Interviewer: The target is an SCP2 domain-containing protein from the Asgard group, and the site is largely helical, with oily side chains beside charged and polar ones. How does an antibody cover the first kind without leaving the second short of partners? These are the sequences.

Target: MIASKLYNFLEGYFPNNPGLMNFLKPGAMWEYIIKSPNLDGEQSQTVLTFHLLKQSDDSLEMVEGPAPAKPDLILYFTEKAILNIITGSPPAEQYYDLYRKIMTHPTEDMDIDYKINKSRLKLWRKGYRLWSKIYKFSHIRR

Starting Fv: VH: DVQLQESGPGLVKPSQSLSLTCTVTGYSITSGHGLNWIRQFPGNELEWMGYISDSGSTYYNPSLKSRISITRDTSKNQFFLQLNPVTTEDTATYYCARAISGSAILAYWGQGTLVTVSA VL: DIKMTQSPSLMSASPGEKVTMTCSASSSIFAAYWYQQKPRSSPKPWIYLTSNLASGVPARFSGSGSGTSYSLTISSMEAEDAATYYCQQIFSSPETFGAGTKLEIK

Designer: Every structure here is a model, and every effect on binding is predicted from those models rather than measured. Numbering runs sequentially along each chain, and binder residues are marked heavy or light.

At the start, heavy Trp48, Tyr51 and Tyr59 gather around target Ile2. Light Ile90 and Phe91 cover target Met1, light Leu49 meets target Phe9, and light Phe30 lies against target Lys80, Leu83 and Asn84. Target Lys5 has a hydrogen bond with heavy Asn36 and a salt bridge with light Glu95, while the backbones of heavy Gly32 and Gly102 bond to target Asn8. Each trial is compared with the template, the best design so far.

Interviewer: The first trial puts threonine in place of heavy His33, in CDR-H1, and lysine in place of heavy Ser101, in CDR-H3. What happens?

Designer: Computed binding goes up. The histidine only grazes target Asn8, whereas threonine rests against it. The serine hardly reaches target Asn8 and Glu11, but lysine lies along both and forms a salt bridge with Glu11. Heavy Gly32 loses its hydrogen bond. The new charge pair is a plausible source of the gain, though neither substitution is tried alone. Both enter the template.

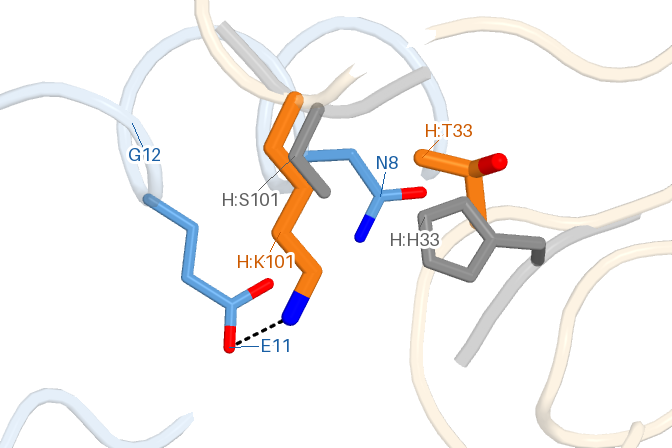
Lysine in place of heavy Ser101 and threonine in place of heavy His33 near target Asn8, Glu11 and Gly12, with old side chains gray, new ones orange and target residues blue. Here and below, any dashes link polar atoms that lie close in one sampled model; a bond that most other predictions lack is treated as absent in the text.

Interviewer: What about asparagine in place of heavy Tyr59, in CDR-H2, with arginine in place of light Ile90, in CDR-L3?

Designer: Predicted binding is greatly reduced, and no reliable pose emerges. In the template, these residues cover target Ile2 and Met1. Making both polar may leave that greasy patch poorly matched, and arginine could also bring positive charge near target Lys5.

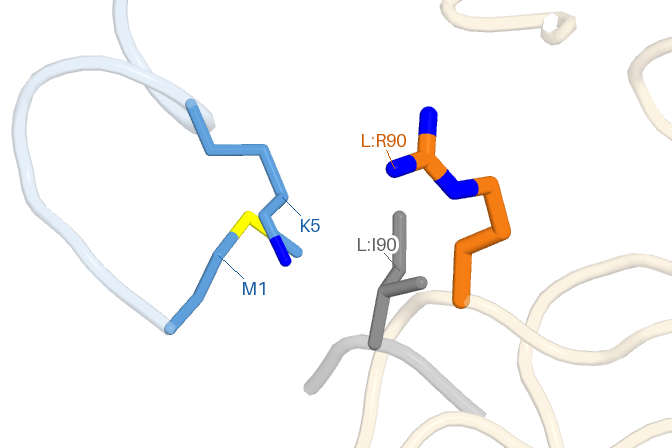
Arginine in place of light Ile90, with target Met1 and Lys5.

Interviewer: Next come glutamate in place of heavy Lys101, tyrosine in place of light Phe30 in CDR-L1, and threonine in place of light Ser92.

Designer: Computed binding goes down sharply, leaving no trustworthy placement of the antibody. Glutamate would face target Glu11 with a like charge where lysine makes a salt bridge, so repulsion is a reasonable suspect. But tyrosine also adds a hydroxyl to the ring lying on target Leu83, and its effect cannot be separated out. The original light Ser92 has no consistent contact.

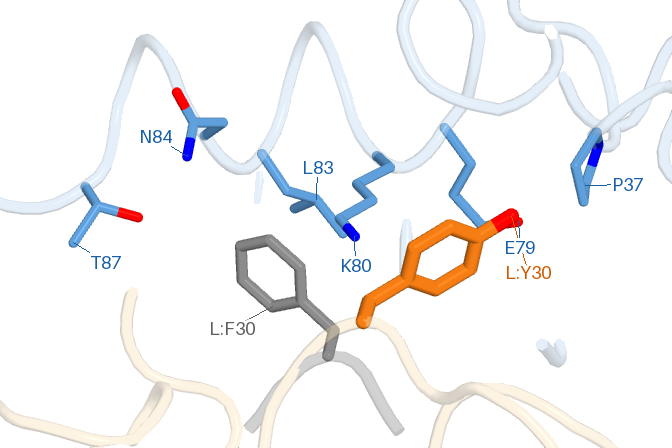
Tyrosine in place of light Phe30, with target Pro37, Glu79, Lys80, Leu83, Asn84 and Thr87.

Interviewer: And lysine in place of light Asn52, in CDR-L2?

Designer: Predicted binding is improved. Asparagine makes no lasting contact, while the longer lysine donates a hydrogen bond to the backbone of target Thr87. Its reach probably lets it use a polar group at the edge of the site. This substitution stands alone, so it earns the credit, and it joins the template.

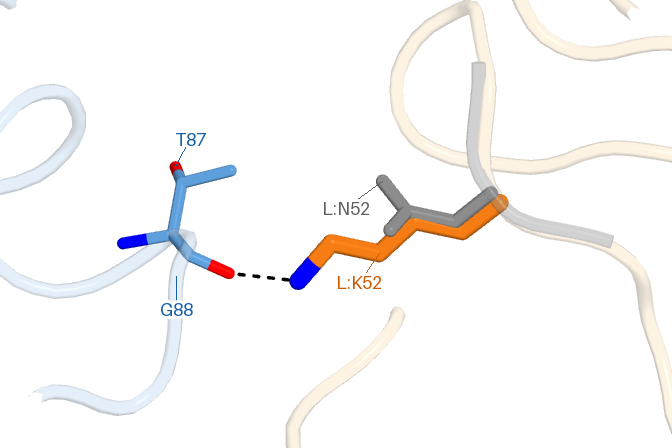
Lysine in place of light Asn52, with target Thr87 and Gly88.

Interviewer: How does asparagine in place of heavy Lys101 fare, together with glutamine in place of light Glu95?

Designer: There is a large drop in computed binding, and the models settle on no dependable pose. Neutral amides can make hydrogen bonds, but cannot reproduce the salt bridges to target Glu11 and Lys5. That suggests charge pairing matters, without showing which pair matters more.

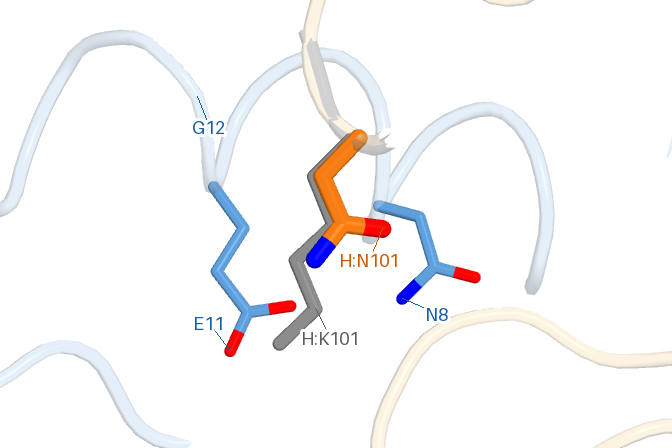
Asparagine in place of heavy Lys101, overlaid on the template's pose, with target Asn8, Glu11 and Gly12.

Interviewer: Take leucine in place of heavy Gly102 and lysine in place of light Tyr33.

Designer: Predicted binding is much reduced, again without a credible pose. The glycine bonds backbone to backbone with target Asn8, a close approach that a branched side chain might obstruct. The tyrosine brushes target Phe9, so lysine would put a charge beside an oily ring. Either could be responsible.

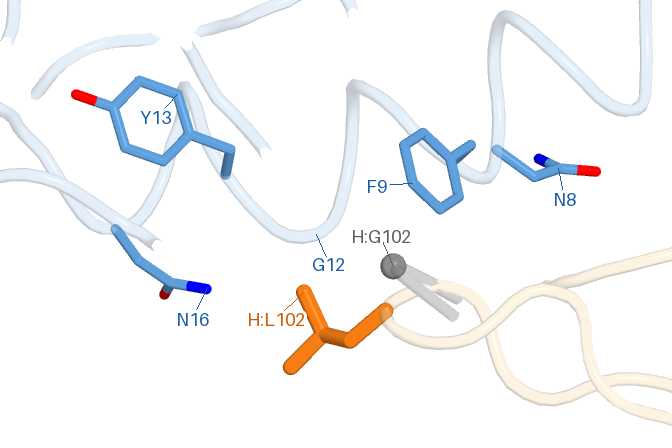
Leucine in place of heavy Gly102, overlaid on the template's pose, with target Asn8, Phe9, Gly12, Tyr13 and Asn16.

Interviewer: What follows from serine in place of heavy Gly32 and aspartate in place of light Ile90?

Designer: Computed binding goes down. Serine loses the glycine's faint touch on target Asn8. Aspartate, like isoleucine in this template, only skims target Met1, and it approaches target Lys5 without forming a salt bridge. Nearby, light Phe91 stops packing against Met1. A charge may disturb this nonpolar cluster, which would fit the arginine trial too, though both include another substitution.

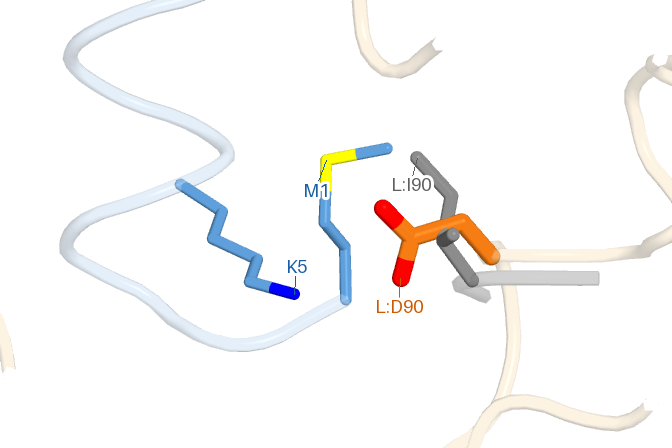
Aspartate in place of light Ile90, with target Met1 and Lys5.

Interviewer: Now leucine in place of heavy Ala104, in CDR-H3.

Designer: Predicted binding is essentially unchanged. Alanine has glancing contact with target Met1 and Phe9, while leucine sits against target Lys5, Asn8 and Phe9. There is apparently room, but the added contact brings no clear gain, and the models don't show why. The template keeps alanine.

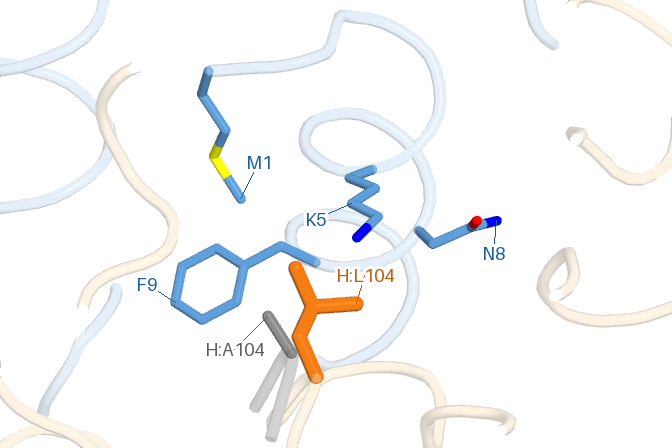
Leucine in place of heavy Ala104, with target Met1, Lys5, Asn8 and Phe9.

Interviewer: And methionine in place of light Phe30?

Designer: This time computed binding goes down. Both side chains lie against target Leu83 and Asn84. Elsewhere, light Lys52 loses its bond to target Thr87, while heavy Tyr51 gains one to target Ser4 and light Ile90 closes on target Met1. These mixed shifts don't settle the cause, but a rigid ring may seat the loop better than a flexible chain.

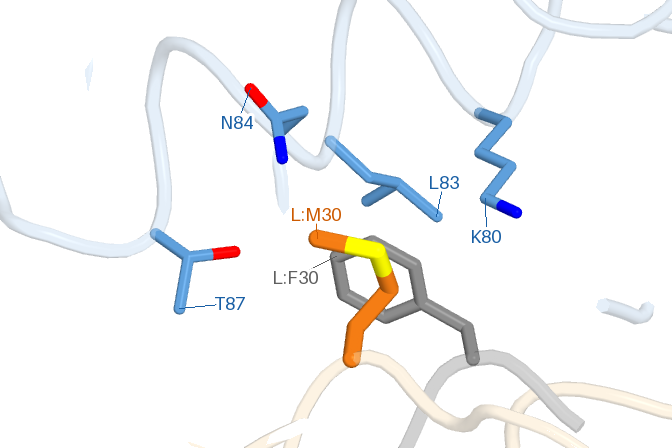
Methionine in place of light Phe30, with target Lys80, Leu83, Asn84 and Thr87.

Interviewer: The next trial has histidine in place of heavy Thr33, asparagine in place of heavy Gly34, and alanine in place of heavy Ser53.

Designer: Predicted binding is heavily reduced, with no convincing pose. The threonine that rests on target Asn8 is gone, as is the serine that grazes target Ser4. The starting design holds a pose with histidine, so that reversal seems an incomplete explanation. The glycine has no steady contact, but may allow a loop shape or tight fit that asparagine cannot.

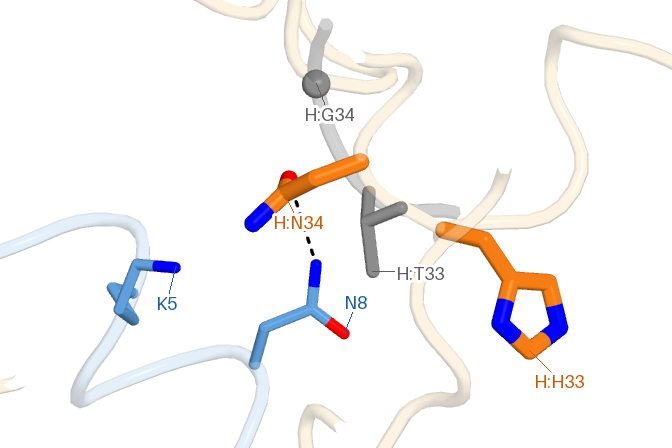
Asparagine in place of heavy Gly34 and histidine in place of heavy Thr33, with target Lys5 and Asn8.

Interviewer: What of asparagine in place of heavy Tyr59, now paired with tyrosine in place of heavy Gly102?

Designer: Computed binding goes down. Asparagine still contacts target Ile2, but the new tyrosine gives up the backbone bond to target Asn8 and only brushes target Phe9. As with leucine, bulk here may keep the loop from the helix, though the smaller side chain over Ile2 could also contribute.

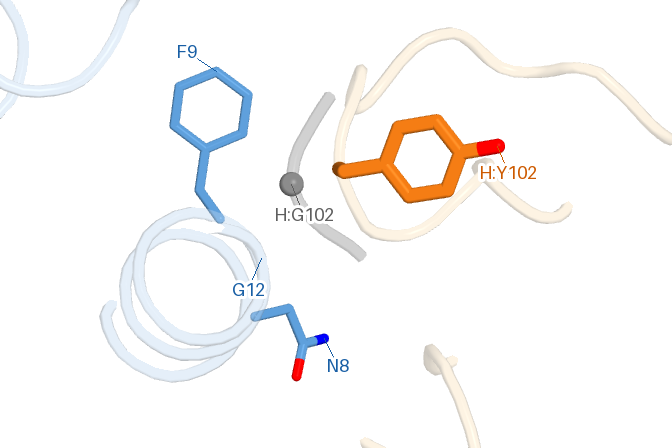
Tyrosine in place of heavy Gly102, with target Asn8, Phe9 and Gly12.

Interviewer: And glutamate in place of light Ala54, in CDR-L2?

Designer: Predicted binding stays about level. Neither residue holds a contact with the target, so the charge probably faces solvent. It is not carried forward.

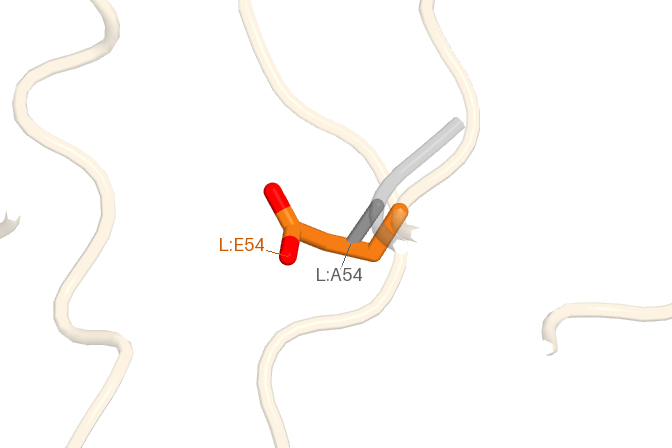
Glutamate in place of light Ala54, with no target residue near enough to draw.

Interviewer: Consider aspartate in place of heavy Ser53, asparagine in place of heavy Ser103, and threonine in place of light Ser93.

Designer: Computed binding goes up, and all three enter the template. Aspartate packs against target Ser4, which serine only grazes. At heavy position 103, a faint contact moves from target Phe9 to Asn8, and the threonine newly skims target Met1 and Ile2.

The surroundings shift too. Heavy Thr33 leaves target Asn8, heavy Ile100 gains a backbone hydrogen bond to it, and heavy Gly102 trades its backbone-to-backbone bond for another with the same residue. Light Lys52 switches from target Thr87 to Ser89. The gain may come from this general resettling, and no single substitution can claim it.

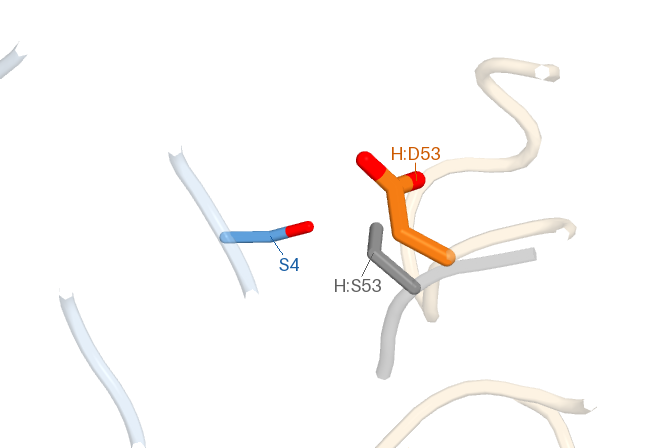
Aspartate in place of heavy Ser53, with target Ser4.

Interviewer: What about phenylalanine in place of heavy Tyr51, lysine in place of light Thr93, and threonine in place of light Glu95?

Designer: Predicted binding is steeply reduced, and the pose becomes unreliable. Phenylalanine keeps the ring that lies on target Ile2 and Lys5 but lacks its hydroxyl. Lysine adds charge near target Met1 and Ile2, and threonine removes the salt bridge to Lys5. Both trials replacing light Glu95 fare badly, which implicates that bridge without isolating it.

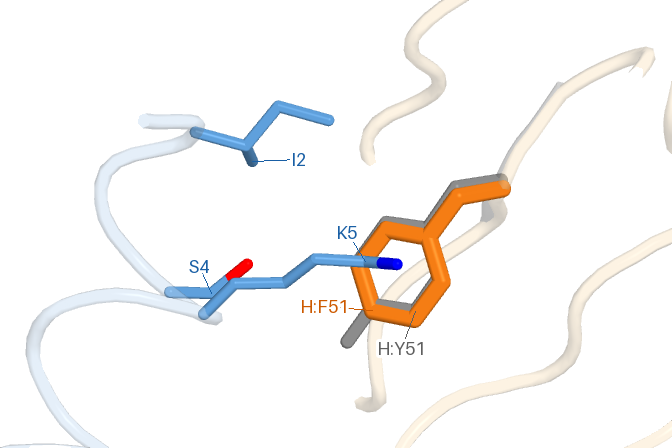
Phenylalanine in place of heavy Tyr51, overlaid on the template's pose, with target Ile2, Ser4 and Lys5.

Interviewer: Which design comes out best overall?

Designer: The one carrying heavy Thr33, Asp53, Lys101 and Asn103 with light Lys52 and Thr93. Its predicted binding is greatly improved over the start, and its interface is modelled with confidence.

Its sequence: VH: DVQLQESGPGLVKPSQSLSLTCTVTGYSITSGTGLNWIRQFPGNELEWMGYIDDSGSTYYNPSLKSRISITRDTSKNQFFLQLNPVTTEDTATYYCARAIKGNAILAYWGQGTLVTVSA VL: DIKMTQSPSLMSASPGEKVTMTCSASSSIFAAYWYQQKPRSSPKPWIYLTSKLASGVPARFSGSGSGTSYSLTISSMEAEDAATYYCQQIFSTPETFGAGTKLEIK

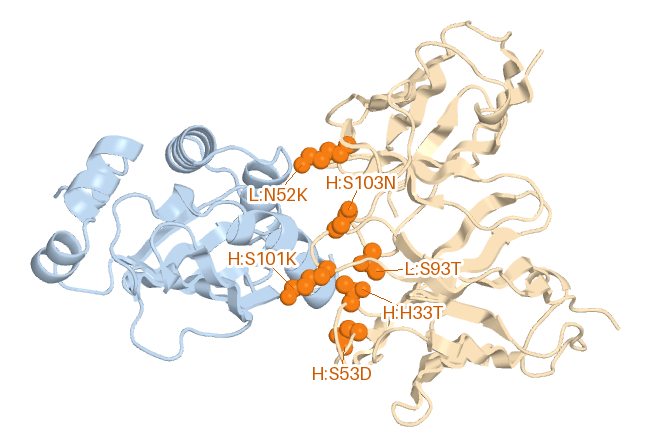
The whole final complex, with the target pale blue, the binder pale orange and side chains that differ from the start as orange spheres.

Interviewer: So what does this target want from a binder?

Designer: The predictions favor opposite charges at its charged residues: heavy Lys101 for target Glu11, and light Glu95, helped by heavy Asn36, for target Lys5. They favor aromatic and nonpolar cover elsewhere, with heavy Trp48, Tyr51 and Tyr59 around target Ile2, light Leu49, Ile90 and Phe91 over the patch of target Phe9 and Met1, and light Phe30 against target Leu83 and its neighbors. Target Asn8 is served by the CDR-H3 backbone at heavy Ile100 and Gly102. At the edges, heavy Asp53 meets target Ser4, and the long donor light Lys52 reaches target Ser89.

They disfavor methionine at light position 30. On the weaker evidence of combined substitutions, they also argue against removing the salt bridges, adding bulk at heavy Gly102, or putting a charge at light Ile90.